Side-chain choices in a minibinder for a DNA repair enzyme

The target is DNA-(apurinic or apyrimidinic site) lyase, a pyrimidine dimer DNA glycosylase.

Target sequence: MRLWHQALLPLLPRAQILGQHRECCALRGKGWGKKHSTVNYVFTHSYKKLVDYHFLVLKEMEHRGYTPDPKWYSPEYRGKNIGPWPNLLIKEASQLDNTTIFPEHNKDYLEECIANLRQKGIDLKVPFPGDSCSS

Starting minibinder: EEEEEEELDIIEFIADWLEFMLDETKDPKEKAAAREVIRKLKKARNKKEIIRIFAEAVDEYQNEEFEAALDLVLDIFDDLD

The predicted pose of the binder on its target:
Amino acid sequence: MRLWHQALLPLLPRAQILGQHRECCALRGKGWGKKHSTVNYVFTHSYKKLVDYHFLVLKEMEHRGYTPDPKWYSPEYRGKNIGPWPNLLIKEASQLDNTTIFPEHNKDYLEECIANLRQKGIDLKVPFPGDSCSS
Amino acid sequence: EEEEEEELDIIEFIADWLEFMLDETKDPKEKAAAREVIRKLKKARNKKEIIRIFAEAVDEYQNEEFEAALDLVLDIFDDLD
């Protein structure tokens, strides 16, 4: 269980993008605050950051032609079996496009995610950000 | 014992994951399959049983959603190792 690096979302195979959506659903609900080494940092940030990340996942799913439950676009929604998030802090303005939501989603984390996917037999061809020597 | 407590937290997370899948699928066969897997998960007591439940579901239903679920399960347990 992990939040894939934000930049990988457009590149993930179908199984991983669908899986990420449902992981976000679970974390927004009863999974919020549940200790797990790969996601503990998520709970050190506002709940809204998780919602913003999930919105990126939802947008990618719609771009691919999926039709996720539109209730997940409501920041307060936590699934059918748990009451909505009652916090006025959800009023915070949404992050703009291409803004890194979690500071933990840095270059090292990107490489870690790519290595994890490679161990699963998933070789993402990440667009090269400039690793070619300046030659 | 710590492994057992952590596995119970994981079982709950995976069950929620399947419930969200069940909520968004319209295929009656997928719904029935998801409910059966959730029932088996309630009885699972360790990592080997959880992995077996999903491996059997993938083999029986030939379903991308259960392949995604098995991948999640294997990923979770690899991280605990």

All structures and binding outcomes here are computed predictions, and none comes from an experiment.

Problem. What does F20Q+D79E do to the starting binder?

Solution. The variant ranks worse. In helix 1, binder Phe20 lies against target Cys25, Ala26 and Trp72, whereas Gln reaches only Cys25. In helix 4, Glu79 preserves Asp79's salt bridge to target Arg2. A polar amide may suit the nonpolar patch poorly, though neither substitution is tested alone.

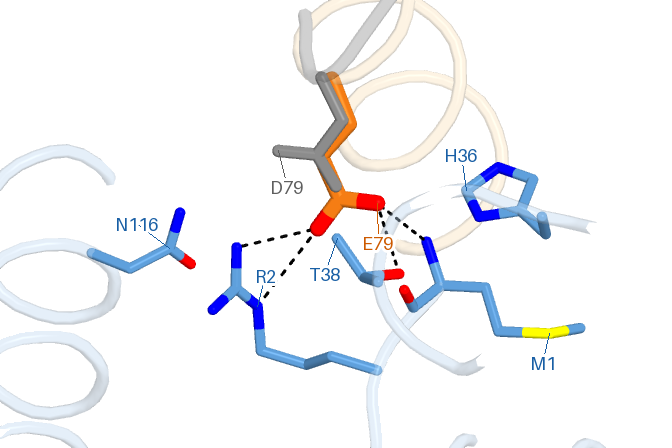
D79E near target Met1, Arg2, His36 and Thr38, with the old side chain gray, the new one orange and target residues blue. Each close-up shows one of several predicted models, with close polar atoms joined by dashes; the text goes by what most predictions agree on, which may be fewer bonds.

Problem. How does W17Y+D79E compare with the start?

Solution. The ranking hardly moves. Like Trp17, the binder's Tyr17 rests against target Gly19, Arg22 and Glu23, but it lacks the hydrogen bond to the Gly19 backbone. Glu79 now finds no lasting partner, so neither that bond nor the position 79 salt bridge seems essential.

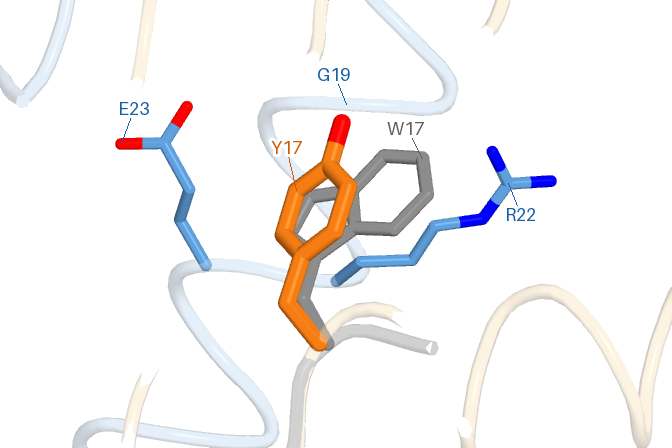
W17Y beside target Gly19, Arg22 and Glu23.

Problem. What follows from E12R+D23N, both in helix 1?

Solution. A large predicted loss follows, and the binder cannot be placed reliably. Its Glu12 had grazed target Lys34, and its Asp23 had paired with target Lys80. Adding positive charge and removing negative charge near lysines is a plausible cause.

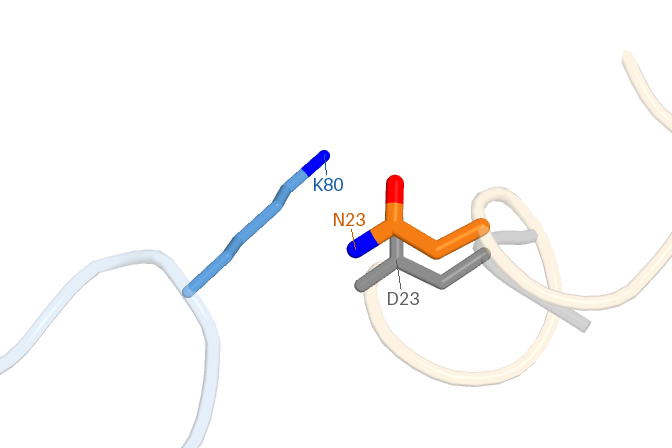
D23N near target Lys80, with the variant superimposed on the earlier design's pose.

Problem. How does W17Y+D79Q fare?

Solution. It ranks about level with the start. Binder Tyr17 again covers the tryptophan's patch, while Gln79 trades the salt bridge with target Arg2 for a hydrogen bond to target Thr38. A neutral polar side chain appears acceptable there.

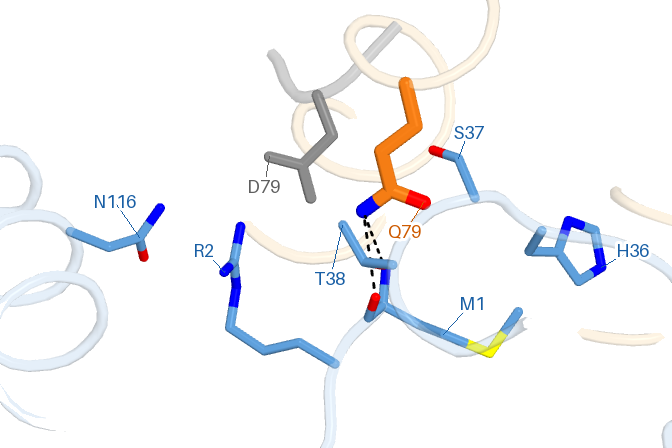
D79Q among target Met1, Arg2, His36, Ser37, Thr38 and Asn116.

Problem. What if E12D+E19D shortens two acids in helix 1?

Solution. The modelled interface improves, and this variant becomes the current lead. Binder Asp12 forms a salt bridge with target Lys30, and Asp19 forms one with target Lys80, where the glutamates had little or no contact. The binder's N-terminal loop also engages target Lys34 and Lys35. Shorter side chains may position the same charges better, but the credit is shared.

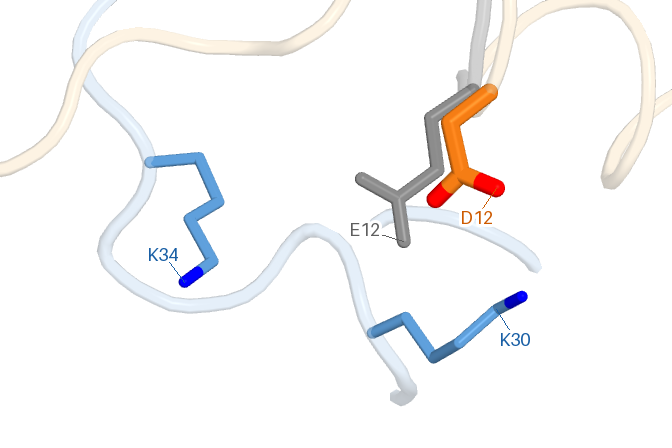
E12D beside target Lys30 and Lys34.

Problem. What does F13L do to the current lead?

Solution. It gives a much poorer predicted binder. The Phe13 ring in helix 1 spans target Met1, Glu23, Ala26 and Leu27. Leu keeps only Met1 from that set and adds His36, while the binder's Glu5 and Glu6 let go of the target. Hydrophobicity seems insufficient without the ring's size and shape.

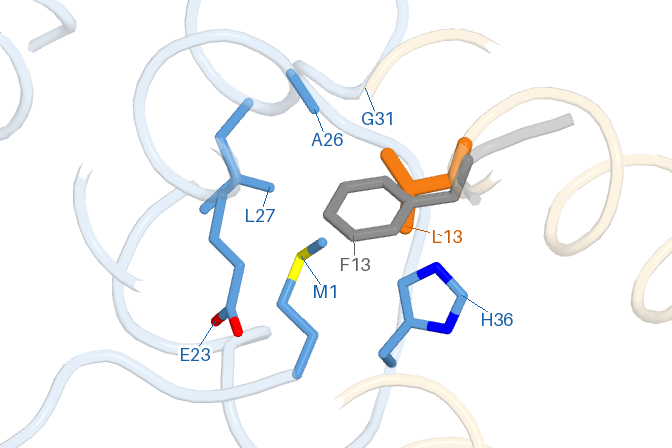
F13L among target Met1, Glu23, Ala26, Leu27, Gly31 and His36.

Problem. Which way does M21Q+E67K move the ranking?

Solution. The predicted effect is negative. Binder Gln21 touches target Arg22 as Met did, and position 67 has no lasting contact either way. Elsewhere, binder Asp71 loses its salt bridge to target Lys120. The local contacts explain little, though added positive charge may disfavor this basic surface.

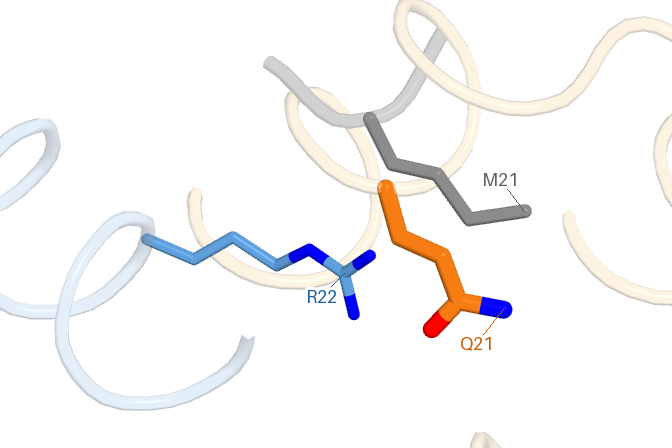
M21Q against target Arg22.

Problem. What comes of F20V+N46S?

Solution. The variant ranks better and takes over as the current lead. Binder Val20 sits against target Arg22 and Cys25, giving up the ring's contacts with Ala26 and Trp72. Loop position 46 stays off the interface. A compact nonpolar group may fit more comfortably, although an indirect contribution from Ser46 remains possible.

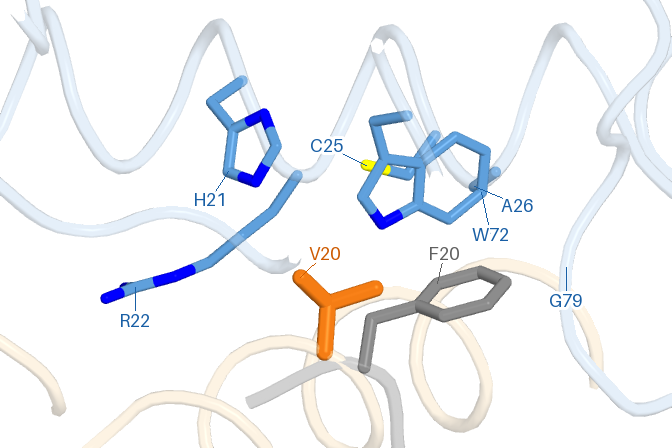
F20V near target His21, Arg22, Cys25, Ala26 and Trp72.

Problem. And what of E7F+V20A?

Solution. This is a predicted loss. Binder Ala20 keeps valine's partners with less surface to bury. In the N-terminal loop, Glu7 had brushed target Lys34 and Lys35, but Phe7 settles on nothing, and neighboring Glu5 and Glu6 lose those lysines. Either substitution could be responsible.

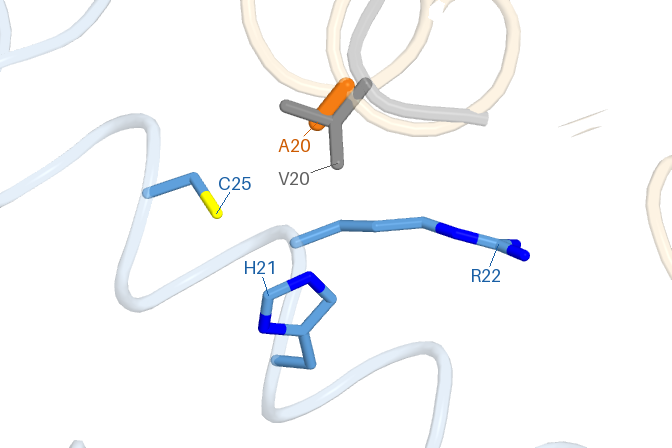
V20A beside target His21, Arg22 and Cys25.

Problem. How does helix 4 respond to E64K+D75N?

Solution. The modelled interface deteriorates. Binder Lys64 forfeits the glutamate's salt bridge to target Arg14. Asn75 replaces a salt bridge to target Lys120 with a hydrogen bond and loses the bond to the target's Met1 backbone. Both changes probably weaken charge complementarity.

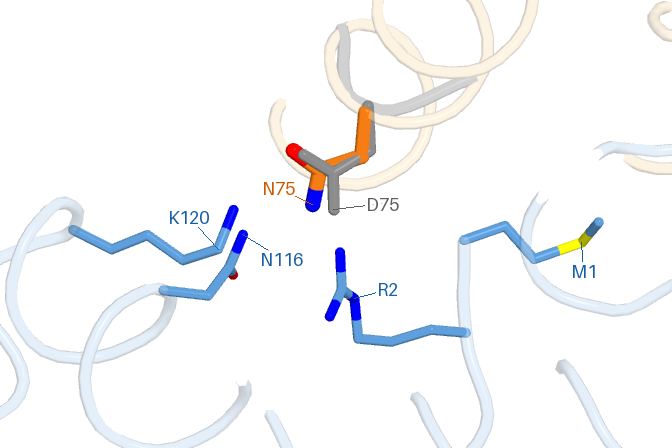
D75N among target Met1, Arg2, Asn116 and Lys120.

Problem. What does I76F do in the same helix?

Solution. It yields a predicted gain and becomes the current lead. Binder Ile76 touches target Met1 and His36, whereas Phe touches only His36. Contacts also appear elsewhere, including binder Asp71 against target Lys120. An aromatic face may suit the histidine and help seat the helix.

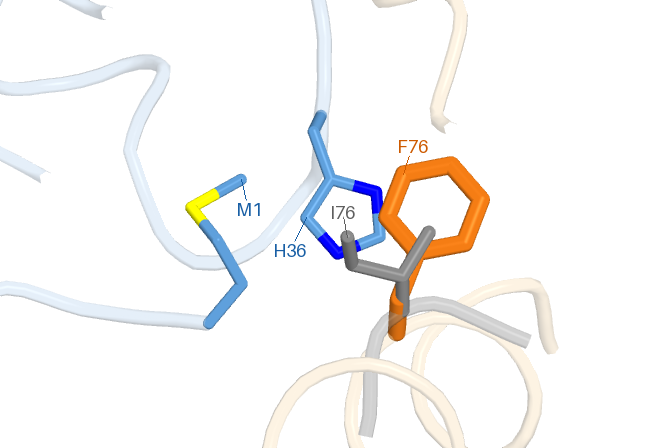
I76F beside target Met1 and His36.

Problem. What is the effect of E24D+L72E?

Solution. The variant ranks far worse. In helix 1, binder Glu24 hydrogen-bonds to target His21 and the Asp69 backbone, which the shorter Asp scarcely reaches. In helix 4, Leu72 lies against target Met1 and Glu23. Glu72 gains a salt bridge to target Lys120 but loses the Glu23 contact, perhaps through repulsion. Shortening or adding acids is evidently no general recipe.

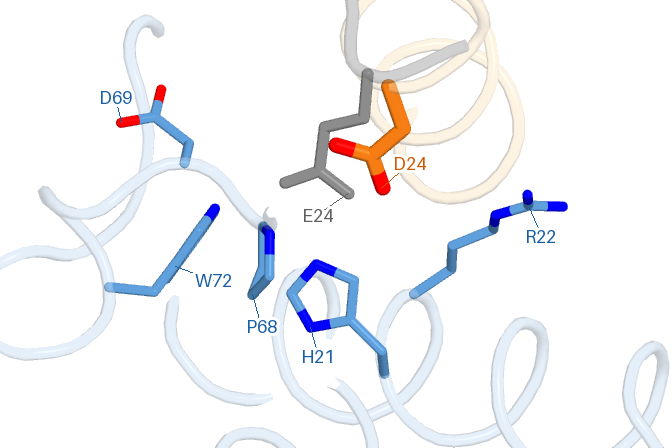
E24D near target His21, Arg22, Pro68, Asp69 and Trp72.

Problem. Where does W17Y+F66L rank?

Solution. It roughly ties with the current lead, which stays. Binder Tyr17 again retains the tryptophan's packing without its hydrogen bond, and position 66 in helix 4 has no lasting target contact. Either aromatic seems to serve at 17.

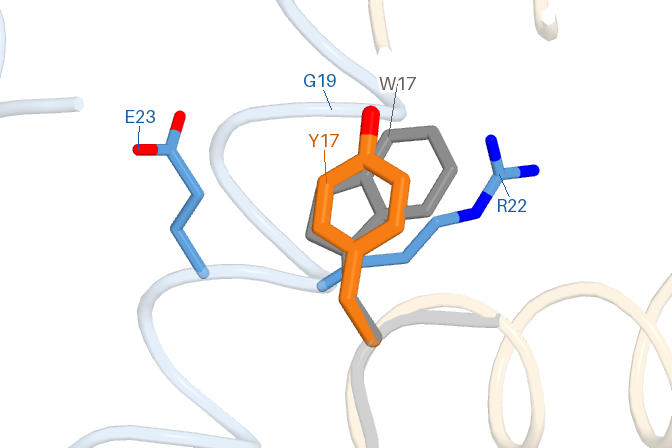
W17Y against target Gly19, Arg22 and Glu23.

Problem. What happens with F13L+E65K?

Solution. The predicted effect is strongly negative, with no dependable binding geometry. The binder gives up the Phe13 ring and also Glu65, which bridges target Arg14 and Arg22. Lysine would probably repel both, but F13L is already very costly alone, so the share due to E65K is unknown.

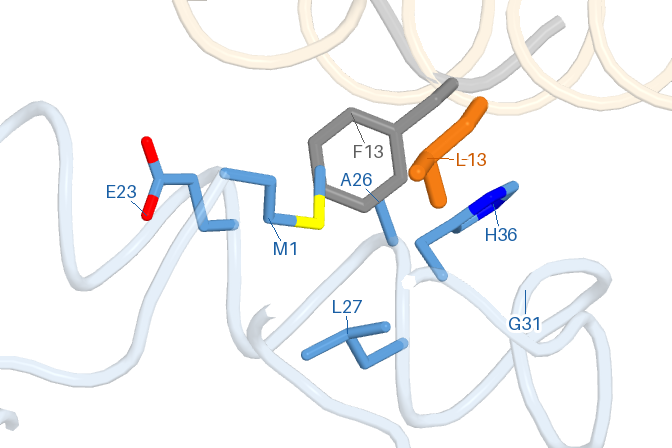
F13L near target Met1, Glu23, Ala26, Leu27, Gly31 and His36.

Problem. How does F76L compare?

Solution. It is a poorer predicted binder. Leu76 touches target Met1 and His36 and even makes a backbone hydrogen bond with the latter. However, binder Asp75 loses target Asn116, and binder Asp79 loses target Arg2. Phe outranks both Ile and Leu, suggesting that ring shape matters more than having extra partners.

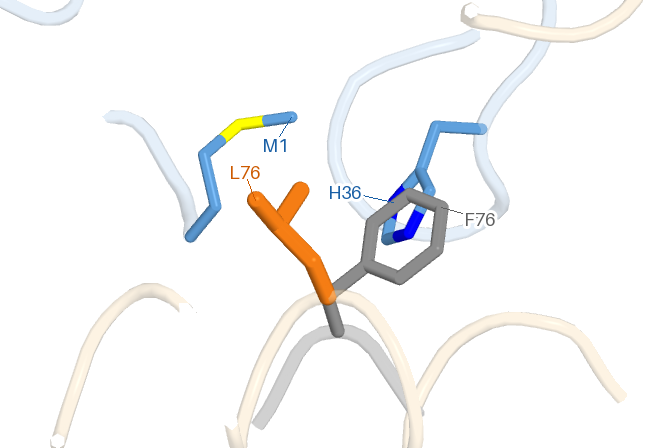
F76L beside target Met1 and His36.

Problem. What does E65Y+D79I bring?

Solution. It brings a large predicted loss. Binder Tyr65 touches target Leu18 but abandons the salt bridges to target Arg14 and Arg22. Ile79 loses target Arg2, Ser37 and Thr38. Since Gln79 was tolerated earlier, the likelier causes are the missing acid at 65 or a nonpolar group at 79.

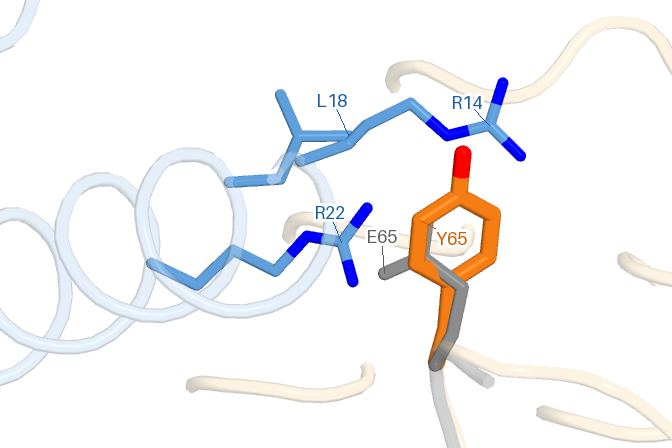
E65Y near target Arg14, Leu18 and Arg22.

Problem. What results from E7Y+D75H?

Solution. The modelled interface deteriorates sharply. Binder His75 reaches target Met1 and Thr38 but surrenders the aspartate's salt bridges to target Arg2 and Lys120 and its hydrogen bond to Asn116. Tyr7 finds no partner, and binder Glu5 and Glu6 detach, as they did with Phe7. Both substitutions may contribute.

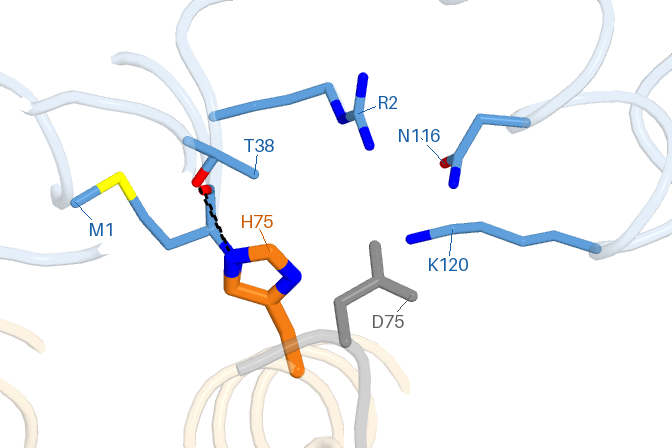
D75H among target Met1, Arg2, Thr38, Asn116 and Lys120.

The best design overall carries E12D+E19D+F20V+N46S+I76F. It ranks far better than the start, and its interface is predicted with confidence.

Final sequence: EEEEEEELDIIDFIADWLDVMLDETKDPKEKAAAREVIRKLKKARSKKEIIRIFAEAVDEYQNEEFEAALDLVLDFFDDLD

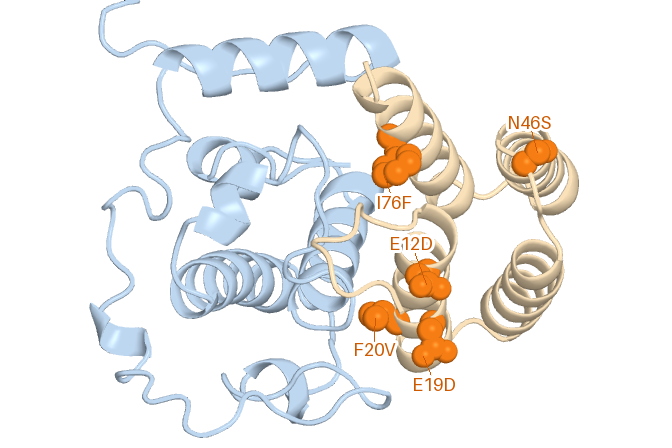
The whole final complex, with the target pale blue, the binder pale orange and side chains that differ from the start as orange spheres.

The predictions favor a binder with well-fitted nonpolar contacts surrounded by acids. The clearest preferences, each tested alone, are Phe13 over target Met1, Glu23, Ala26 and Leu27, and Phe76 against target His36. Paired substitutions suggest Trp or Tyr at binder position 17, compact Val at 20, nonpolar Leu at 72 and a polar residue at 79.

Among the acids, they favor binder Asp19 and Asp23 facing target Lys80, Glu64 and Glu65 facing the target's Arg14 and Arg22 patch, and Asp75 between target Arg2 and Lys120. Binder Glu24 appears to need its length to reach target His21 and Asp69. Asp12 is also retained, although in the final model it is binder Asp16 that pairs with target Lys30.

The predictions argue against Leu at 13 and, less directly, against aromatics at 7 or replacing acids with Lys or Arg. A substitution that gains a new contact can still rank worse when it displaces established ones.